The starting design is a 119-residue nanobody (VHH) that sits against a largely helical patch of its target, a bacterial DUF5659 domain-containing protein (possibly one domain of a longer chain). Every structure and binding effect here is a computed estimate that would need to be confirmed by experiment.

Target sequence: MKSIKQVLKNFNPVEDKYISRDFQAFGIWLAEEMEDYKNRGMWIRLAKINHRSILEKCLSFVKDSNADNKIALFLWKLKQLKTENAKTSDKDNKK

Starting nanobody: EVQLVESGGGLVQPGGSLRLSCAASGRTSSILIMGWFRQAPGQEREFVALILWSSGYTDYSDSAKGRFTISRDNAKNTVYLQMNSLKPEDTGVYFCAADLMDTDVDLYWGQGTQVTVSS

Modelled complex:
Amino acid sequence: MKSIKQVLKNFNPVEDKYISRDFQAFGIWLAEEMEDYKNRGMWIRLAKINHRSILEKCLSFVKDSNADNKIALFLWKLKQLKTENAKTSDKDNKK
Amino acid sequence: EVQLVESGGGLVQPGGSLRLSCAASGRTSSILIMGWFRQAPGQEREFVALILWSSGYTDYSDSAKGRFTISRDNAKNTVYLQMNSLKPEDTGVYFCAADLMDTDVDLYWGQGTQVTVSS
């Protein structure tokens, strides 16, 4: 009466690994798009703590720019967008 | 750690001009970007202009383009915001901001300088 499903269920760690690495893959992709792979730990951390949509806005913004330091501009833009979003949310919540 | 001190705010009539200054002190060699935000009463801080410290690359909000100019003096560790053709909707507190490229630290902020555009 041994179920093959029960054995495979206990031995299916791959799905957990893929789920737990979703932000890691996005962070590595960001690092490559920014030509900053050596600093990929930073990009992975950013991908873990930020919504993808805000990071994609930052990427699009800096790719459209002629800035010589696109990494500095990316991080500024991220902080700019967080500043504008946080205060709007605070004002709405305080009411 | 950096300290930012704004000056140059005041009362001006519509169509007038003001020049804001922001002097940076402390670990100024670590500054990568400086910029300006503004805040009207009951509103959020909104971006106005930025300047990349090393190259002088600039960017502006839509409301600032064509009227405001950000510039820097590296020897004085100072940024300026030249504001021309001022309108009543430009009224607010103007904050200097600096970024030292640390993802765990928010922007460094000055105390702000009041700009009032009114007849």

Residues are numbered sequentially along each chain, not by an antibody scheme. The binder's Ile33, Phe37, Phe47, Leu50, Asp99 and Leu107 gather around the target's Trp76, and Asp99 also forms a salt bridge with the target's Lys79. CDR2 lies along the target loop from Asn66 to Asn69, while framework residues reach the target's Gln80, Thr83, Glu84 and Lys87. Each mutant is made from the best design so far, called the parent, and compared with it.

Y57K is computed to give much weaker binding to the target. In the parent, Tyr57 of CDR2 rests against the target's Asn66 and Ala67, whereas the mutant cannot be placed on the target with confidence. A flexible, charged lysine is probably a poor substitute for a broad ring lying against this loop. The parent is unchanged.

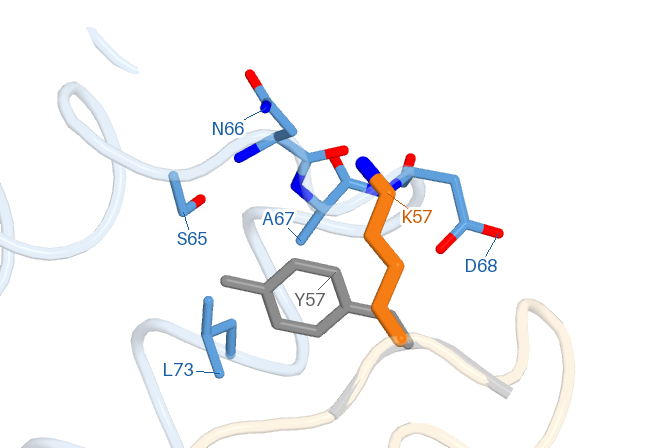
Y57K overlaid on the parent's pose near Asn66, Ala67 and Leu73, with the old side chain gray, the new one orange and target residues blue. In every panel, a dashed line is a polar contact in that particular model; only those that persist from model to model count as bonds in the text.

Versus the parent, the M101A mutant is predicted to be the stronger binder. Met101 in CDR3 lies against the target's Ile71 and Leu75, while alanine only grazes Leu75. Reduced contact does not itself explain a gain, though a short side chain may let CDR3 settle more easily against the helix. This mutant becomes the parent.

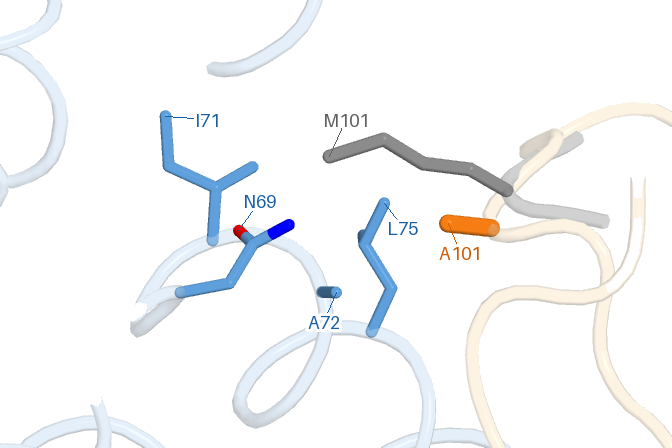
M101A beside the target's Ile71, Ala72 and Leu75.

The expectation is that W53L strengthens binding. Neither tryptophan nor leucine at this CDR2 position makes lasting contact with the target, and elsewhere the binder's Leu32 loses touch with the target's Ala72. The contacts do not account for the gain, which may come indirectly through loop shape. W53L is carried forward alongside M101A.

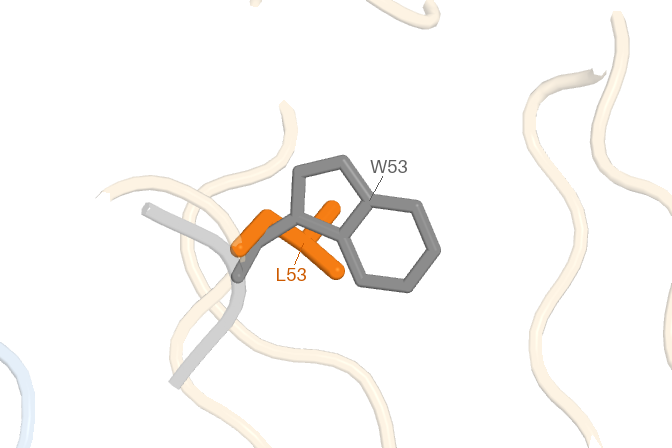
W53L, with no target residue near enough to be drawn.

With I33F, the modelled binder appears to hold the target far less tightly. Ile33 in CDR1 fits against the target's Ala72 and Trp76, but the phenylalanine mutant has no dependable bound arrangement. Both side chains are hydrophobic, so the likely trouble is a ring too bulky for the space beside the helix. Ile33 stays.

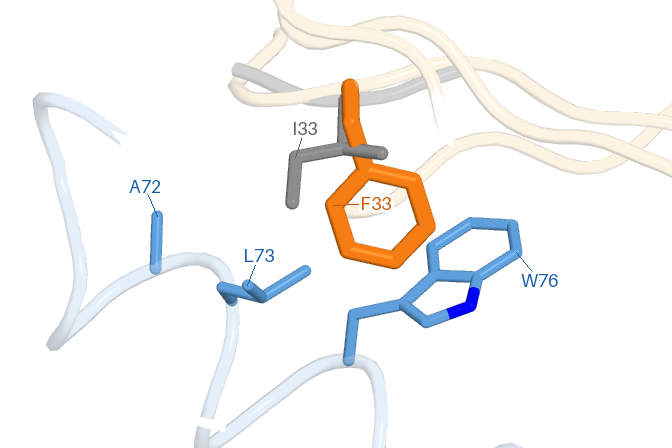
I33F overlaid on the parent's pose, next to the target's Ala72, Leu73 and Trp76.

For S55L, the calculation gives much weaker binding. Ser55 in CDR2 sits against the target's Asp68 and hydrogen-bonds to it. With leucine, the position of the binder becomes uncertain. Leucine has no hydroxyl and would bring a larger, greasy group up to a charged residue, which plausibly explains the loss. The replacement is dropped.

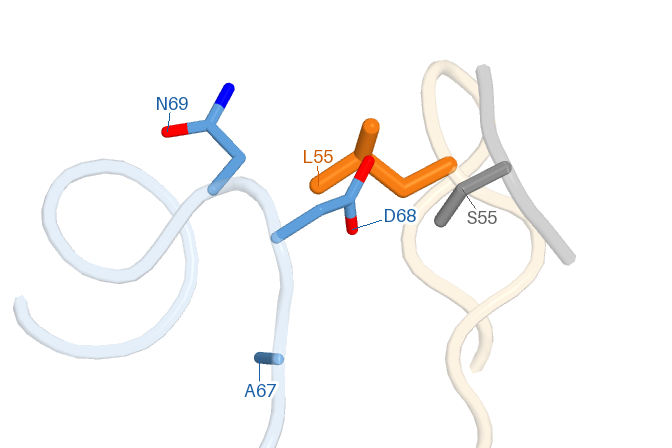
S55L overlaid on the parent's pose, by the target's Ala67, Asp68 and Asn69.

Compared with the parent, G35V is probably a far weaker binder, according to the prediction. The binder's Gly35, at the end of CDR1, only brushes the target's Trp76, and no reliable complex emerges with valine. The absence of a side chain may be what leaves room for the target's indole ring. Gly35 is retained.

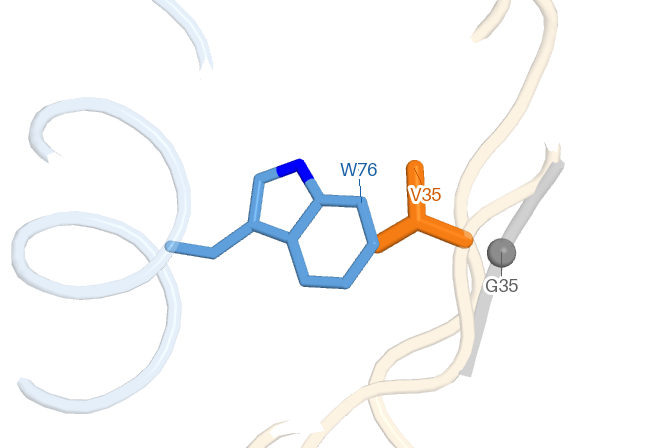
G35V overlaid on the parent's pose, with the target's Trp76.

S55I is expected to weaken binding sharply. The parent's serine hydrogen-bonds to the target's Asp68, which an isoleucine side chain cannot do, and the mutant finds no convincing placement. Two differently shaped hydrophobic residues now give the same result, suggesting that this spot needs something small and polar. Ser55 stays.

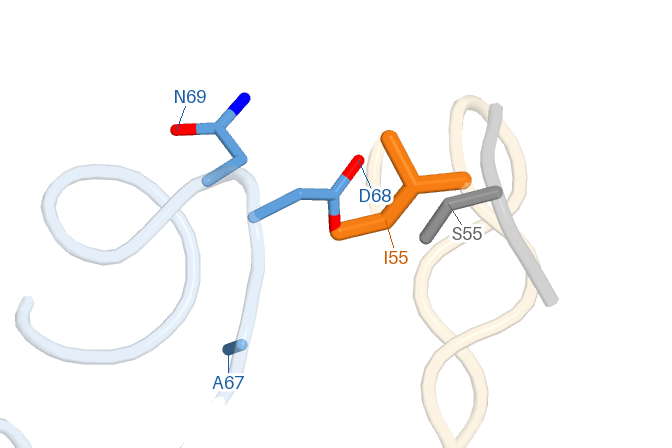
S55I overlaid on the parent's pose, facing the target's loop from Ala67 to Asn69.

With L52S, the binder appears in the model to bind much less tightly. Leu52 in CDR2 leans on the target's Asn69, whereas serine keeps no consistent contact. The binder's Tyr57 also loses the target's Asn66, and its Ala97 loses the target's Trp76. Leucine's bulk therefore seems to help seat the binder beyond its own contact, and the parent keeps it.

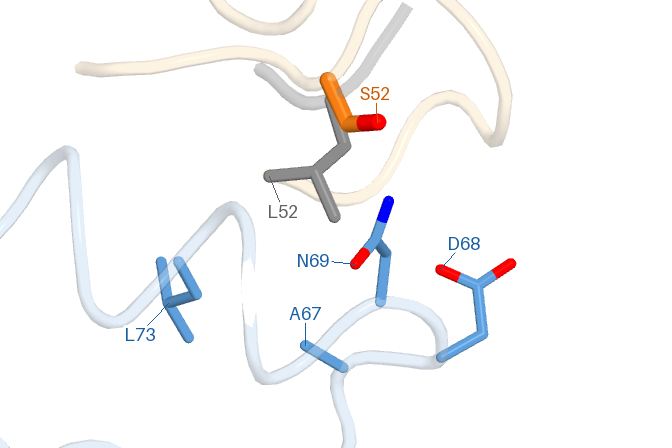
L52S near the target's Asp68, Asn69 and Leu73.

The computed result for D59L is far weaker binding. The binder's Asp59, in CDR2, lies against the target's Phe61, and the leucine mutant gives no trustworthy binding geometry. Leucine might seem the more natural partner for an aromatic ring, so this contact does not explain the loss. The carboxylate may instead support the binder's local structure or suit a partly exposed position. Asp59 is kept.

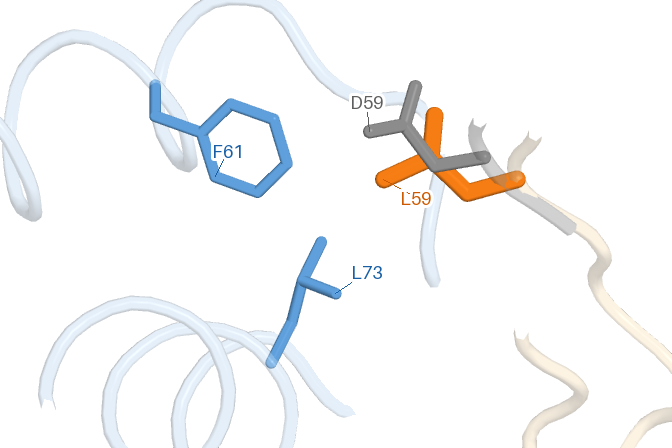
D59L with the target's Phe61 and Leu73.

Relative to the parent, Y57I is predicted to be much the weaker binder. In the current parent, Tyr57 spans the target's Asn66, Ala67 and Leu73, bridging loop and helix. With isoleucine, the complex is poorly defined. The shorter, branched side chain is hydrophobic but probably cannot cover the same surface. The parent stands.

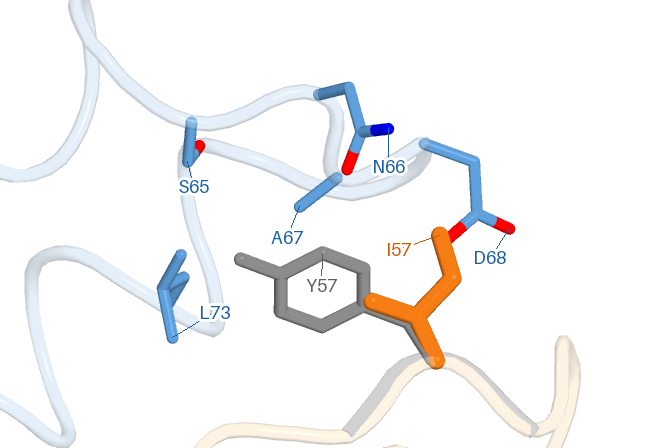
Y57I overlaid on the parent's pose, among the target's Asn66, Ala67 and Leu73.

The prediction is that Y57L greatly weakens binding. Leucine takes the place of the ring that covers the target's Asn66, Ala67 and Leu73, and again no clear binding mode results. Moving the branch point farther from the backbone does not help, which points to tyrosine's reach and flatness as the missing features. Tyr57 remains.

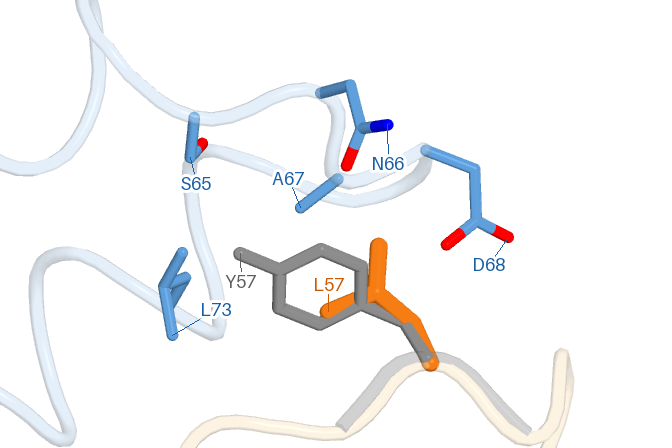
Y57L overlaid on the parent's pose, alongside the target's Ser65 to Asp68 and Leu73.

With I33T, the modelled binder appears to bind about as tightly as the parent. Threonine keeps isoleucine's contact with the target's Trp76 but gives up Ala72. Around it, the binder's Leu32 and Leu52 pick up Ala72, and Leu52 also reaches the target's Leu73, while the binder's Asp59 and Ala101 lose Phe61 and Ala72, respectively. The neighbors seem able to compensate for a smaller branched residue, although phenylalanine was not accommodated. With no clear gain, Ile33 stays.

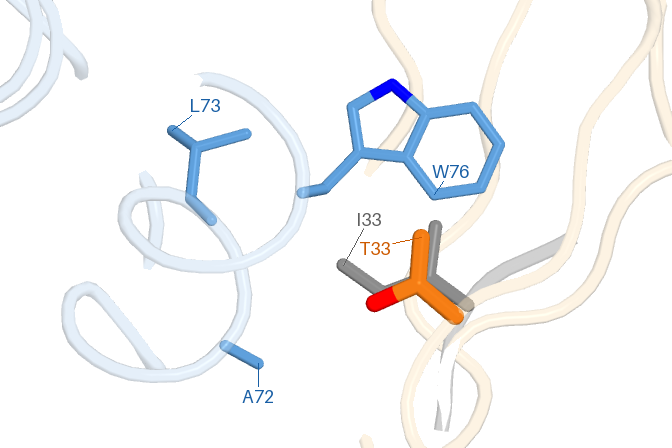
I33T against the target's Ala72, Leu73 and Trp76.

Y57D is calculated to give much weaker binding. Tyrosine's packing against the target's Asn66, Ala67 and Leu73 gives way to a complex that cannot be modelled with confidence. Aspartate is short and would put a negative charge near the target's Asp68. Since positive and uncharged replacements also fare badly, loss of the tyrosine ring is the likelier common cause. The mutant is set aside.

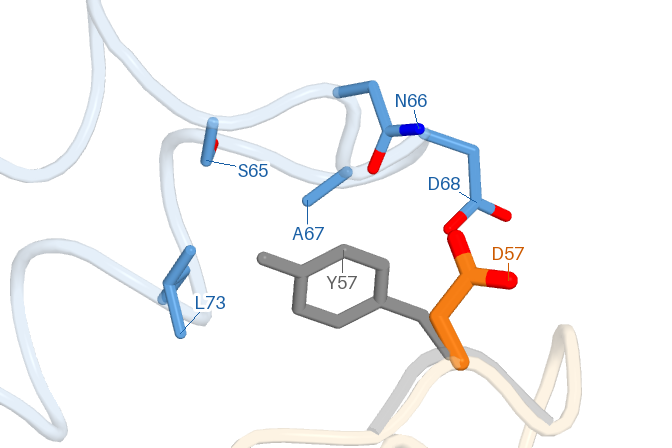
Y57D overlaid on the parent's pose, near the target's Asn66, Ala67, Asp68 and Leu73.

Against the parent, L107V is predicted to be a far weaker binder. Leu107 in CDR3 nestles against the target's Trp76 and Lys79, and the valine mutant has no well-supported placement. Valine is similarly nonpolar but probably too short to meet both the indole ring and the lysine's hydrocarbon stem. Leu107 is retained.

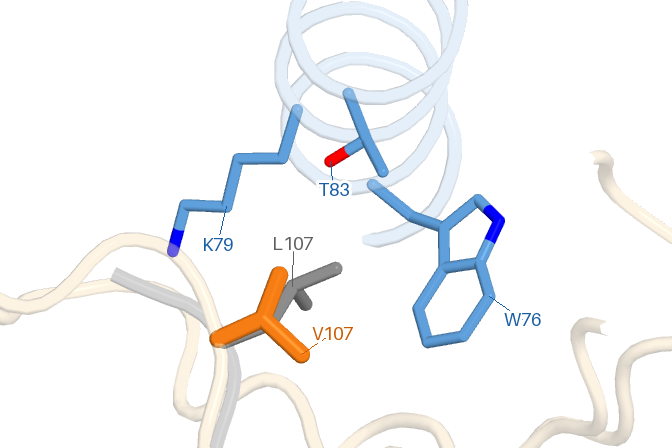
L107V overlaid on the parent's pose, by the target's Trp76, Lys79 and Thr83.

L50I is expected to weaken binding severely. The binder's Leu50, in CDR2, presses on the target's Leu73 and Trp76, whereas its isomer leaves the bound arrangement unresolved. Size and hydrophobicity are essentially the same, so branching next to the backbone presumably spoils a close fit. The parent keeps leucine.

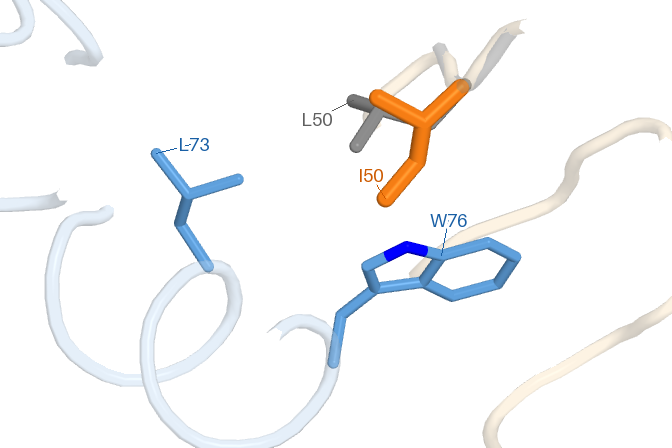
L50I overlaid on the parent's pose, opposite the target's Leu73 and Trp76.

With L107G, the binder appears far less tightly bound in the prediction. Glycine removes the side chain that meets the target's Trp76 and Lys79, and no credible complex is obtained. It may also loosen CDR3, but together with valine it suggests that this position needs leucine's reach. The replacement is not kept.

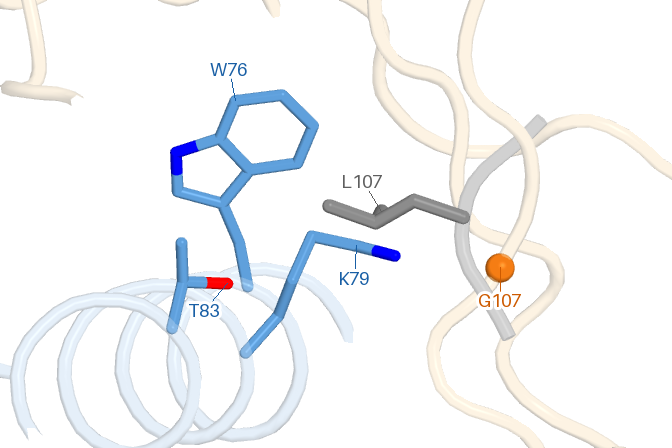
L107G beside the target's Trp76, Lys79 and Thr83.

For G35T, the computed binding is much weaker. The binder's glycine only skims the target's Trp76, and with threonine the binder cannot be positioned reliably. Threonine is a polar near-match for valine in shape, so their shared result points to crowding more than polarity. Gly35 stays.

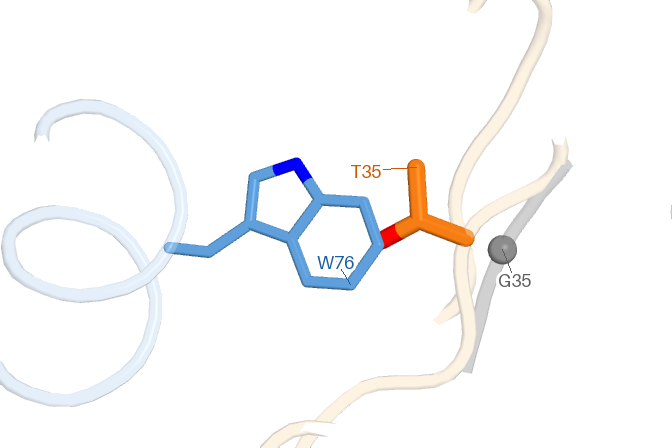
G35T overlaid on the parent's pose, next to the target's Trp76.

Versus the parent, T103S is predicted to be the stronger binder. Thr103 in CDR3 touches the target's Met42, Leu46 and Leu75 and hydrogen-bonds to its Arg45, while serine keeps only Met42. These losses do not explain the improvement, although shedding a methyl group may free the loop to sit more comfortably. This mutant becomes the parent.

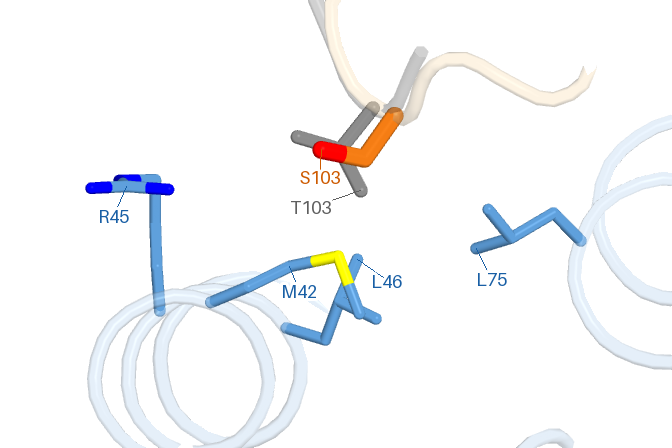
T103S near the target's Met42, Arg45, Leu46 and Leu75.

The best design overall combines W53L, M101A and T103S. It is predicted to bind far better than the starting nanobody, and its interface is modelled with confidence.

Final nanobody: EVQLVESGGGLVQPGGSLRLSCAASGRTSSILIMGWFRQAPGQEREFVALILLSSGYTDYSDSAKGRFTISRDNAKNTVYLQMNSLKPEDTGVYFCAADLADSDVDLYWGQGTQVTVSS

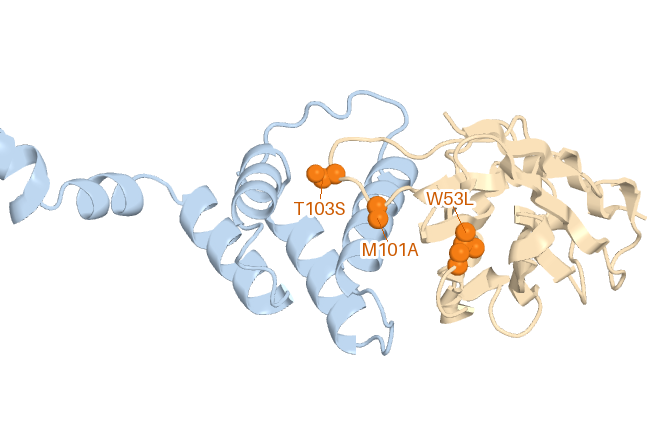
The whole final complex, with the target pale blue, the binder pale orange and side chains that differ from the start as orange spheres.

The predictions favor a binder that fits closely around the target's Trp76. They prefer leucine at binder positions 50 and 107, glycine at 35 and a modest branched residue, isoleucine or threonine, at 33. In the final model, the binder's Phe37, Phe47 and Ala97 complete this surround, and the target's Lys79 is held by a salt bridge from Asp99 and backbone hydrogen bonds with Asp102 and Val105, though none of these binder residues was varied.

Along the target's loop from Ser65 to Asn69, the predictions favor tyrosine at binder position 57, leucine's bulk at 52 and serine at 55, which joins Ser54 in hydrogen-bonding to the target's Asp68. Aspartate is preferred to leucine at 59, beside the target's Phe61. The computed gains all come from smaller side chains, at 53, 101 and 103, so extra contact is not automatically helpful. The changes to avoid are crowding positions 33 and 35, reshaping Leu50, shortening Leu52 or Leu107, giving up the ring at 57, and putting an aliphatic side chain at 55 or 59.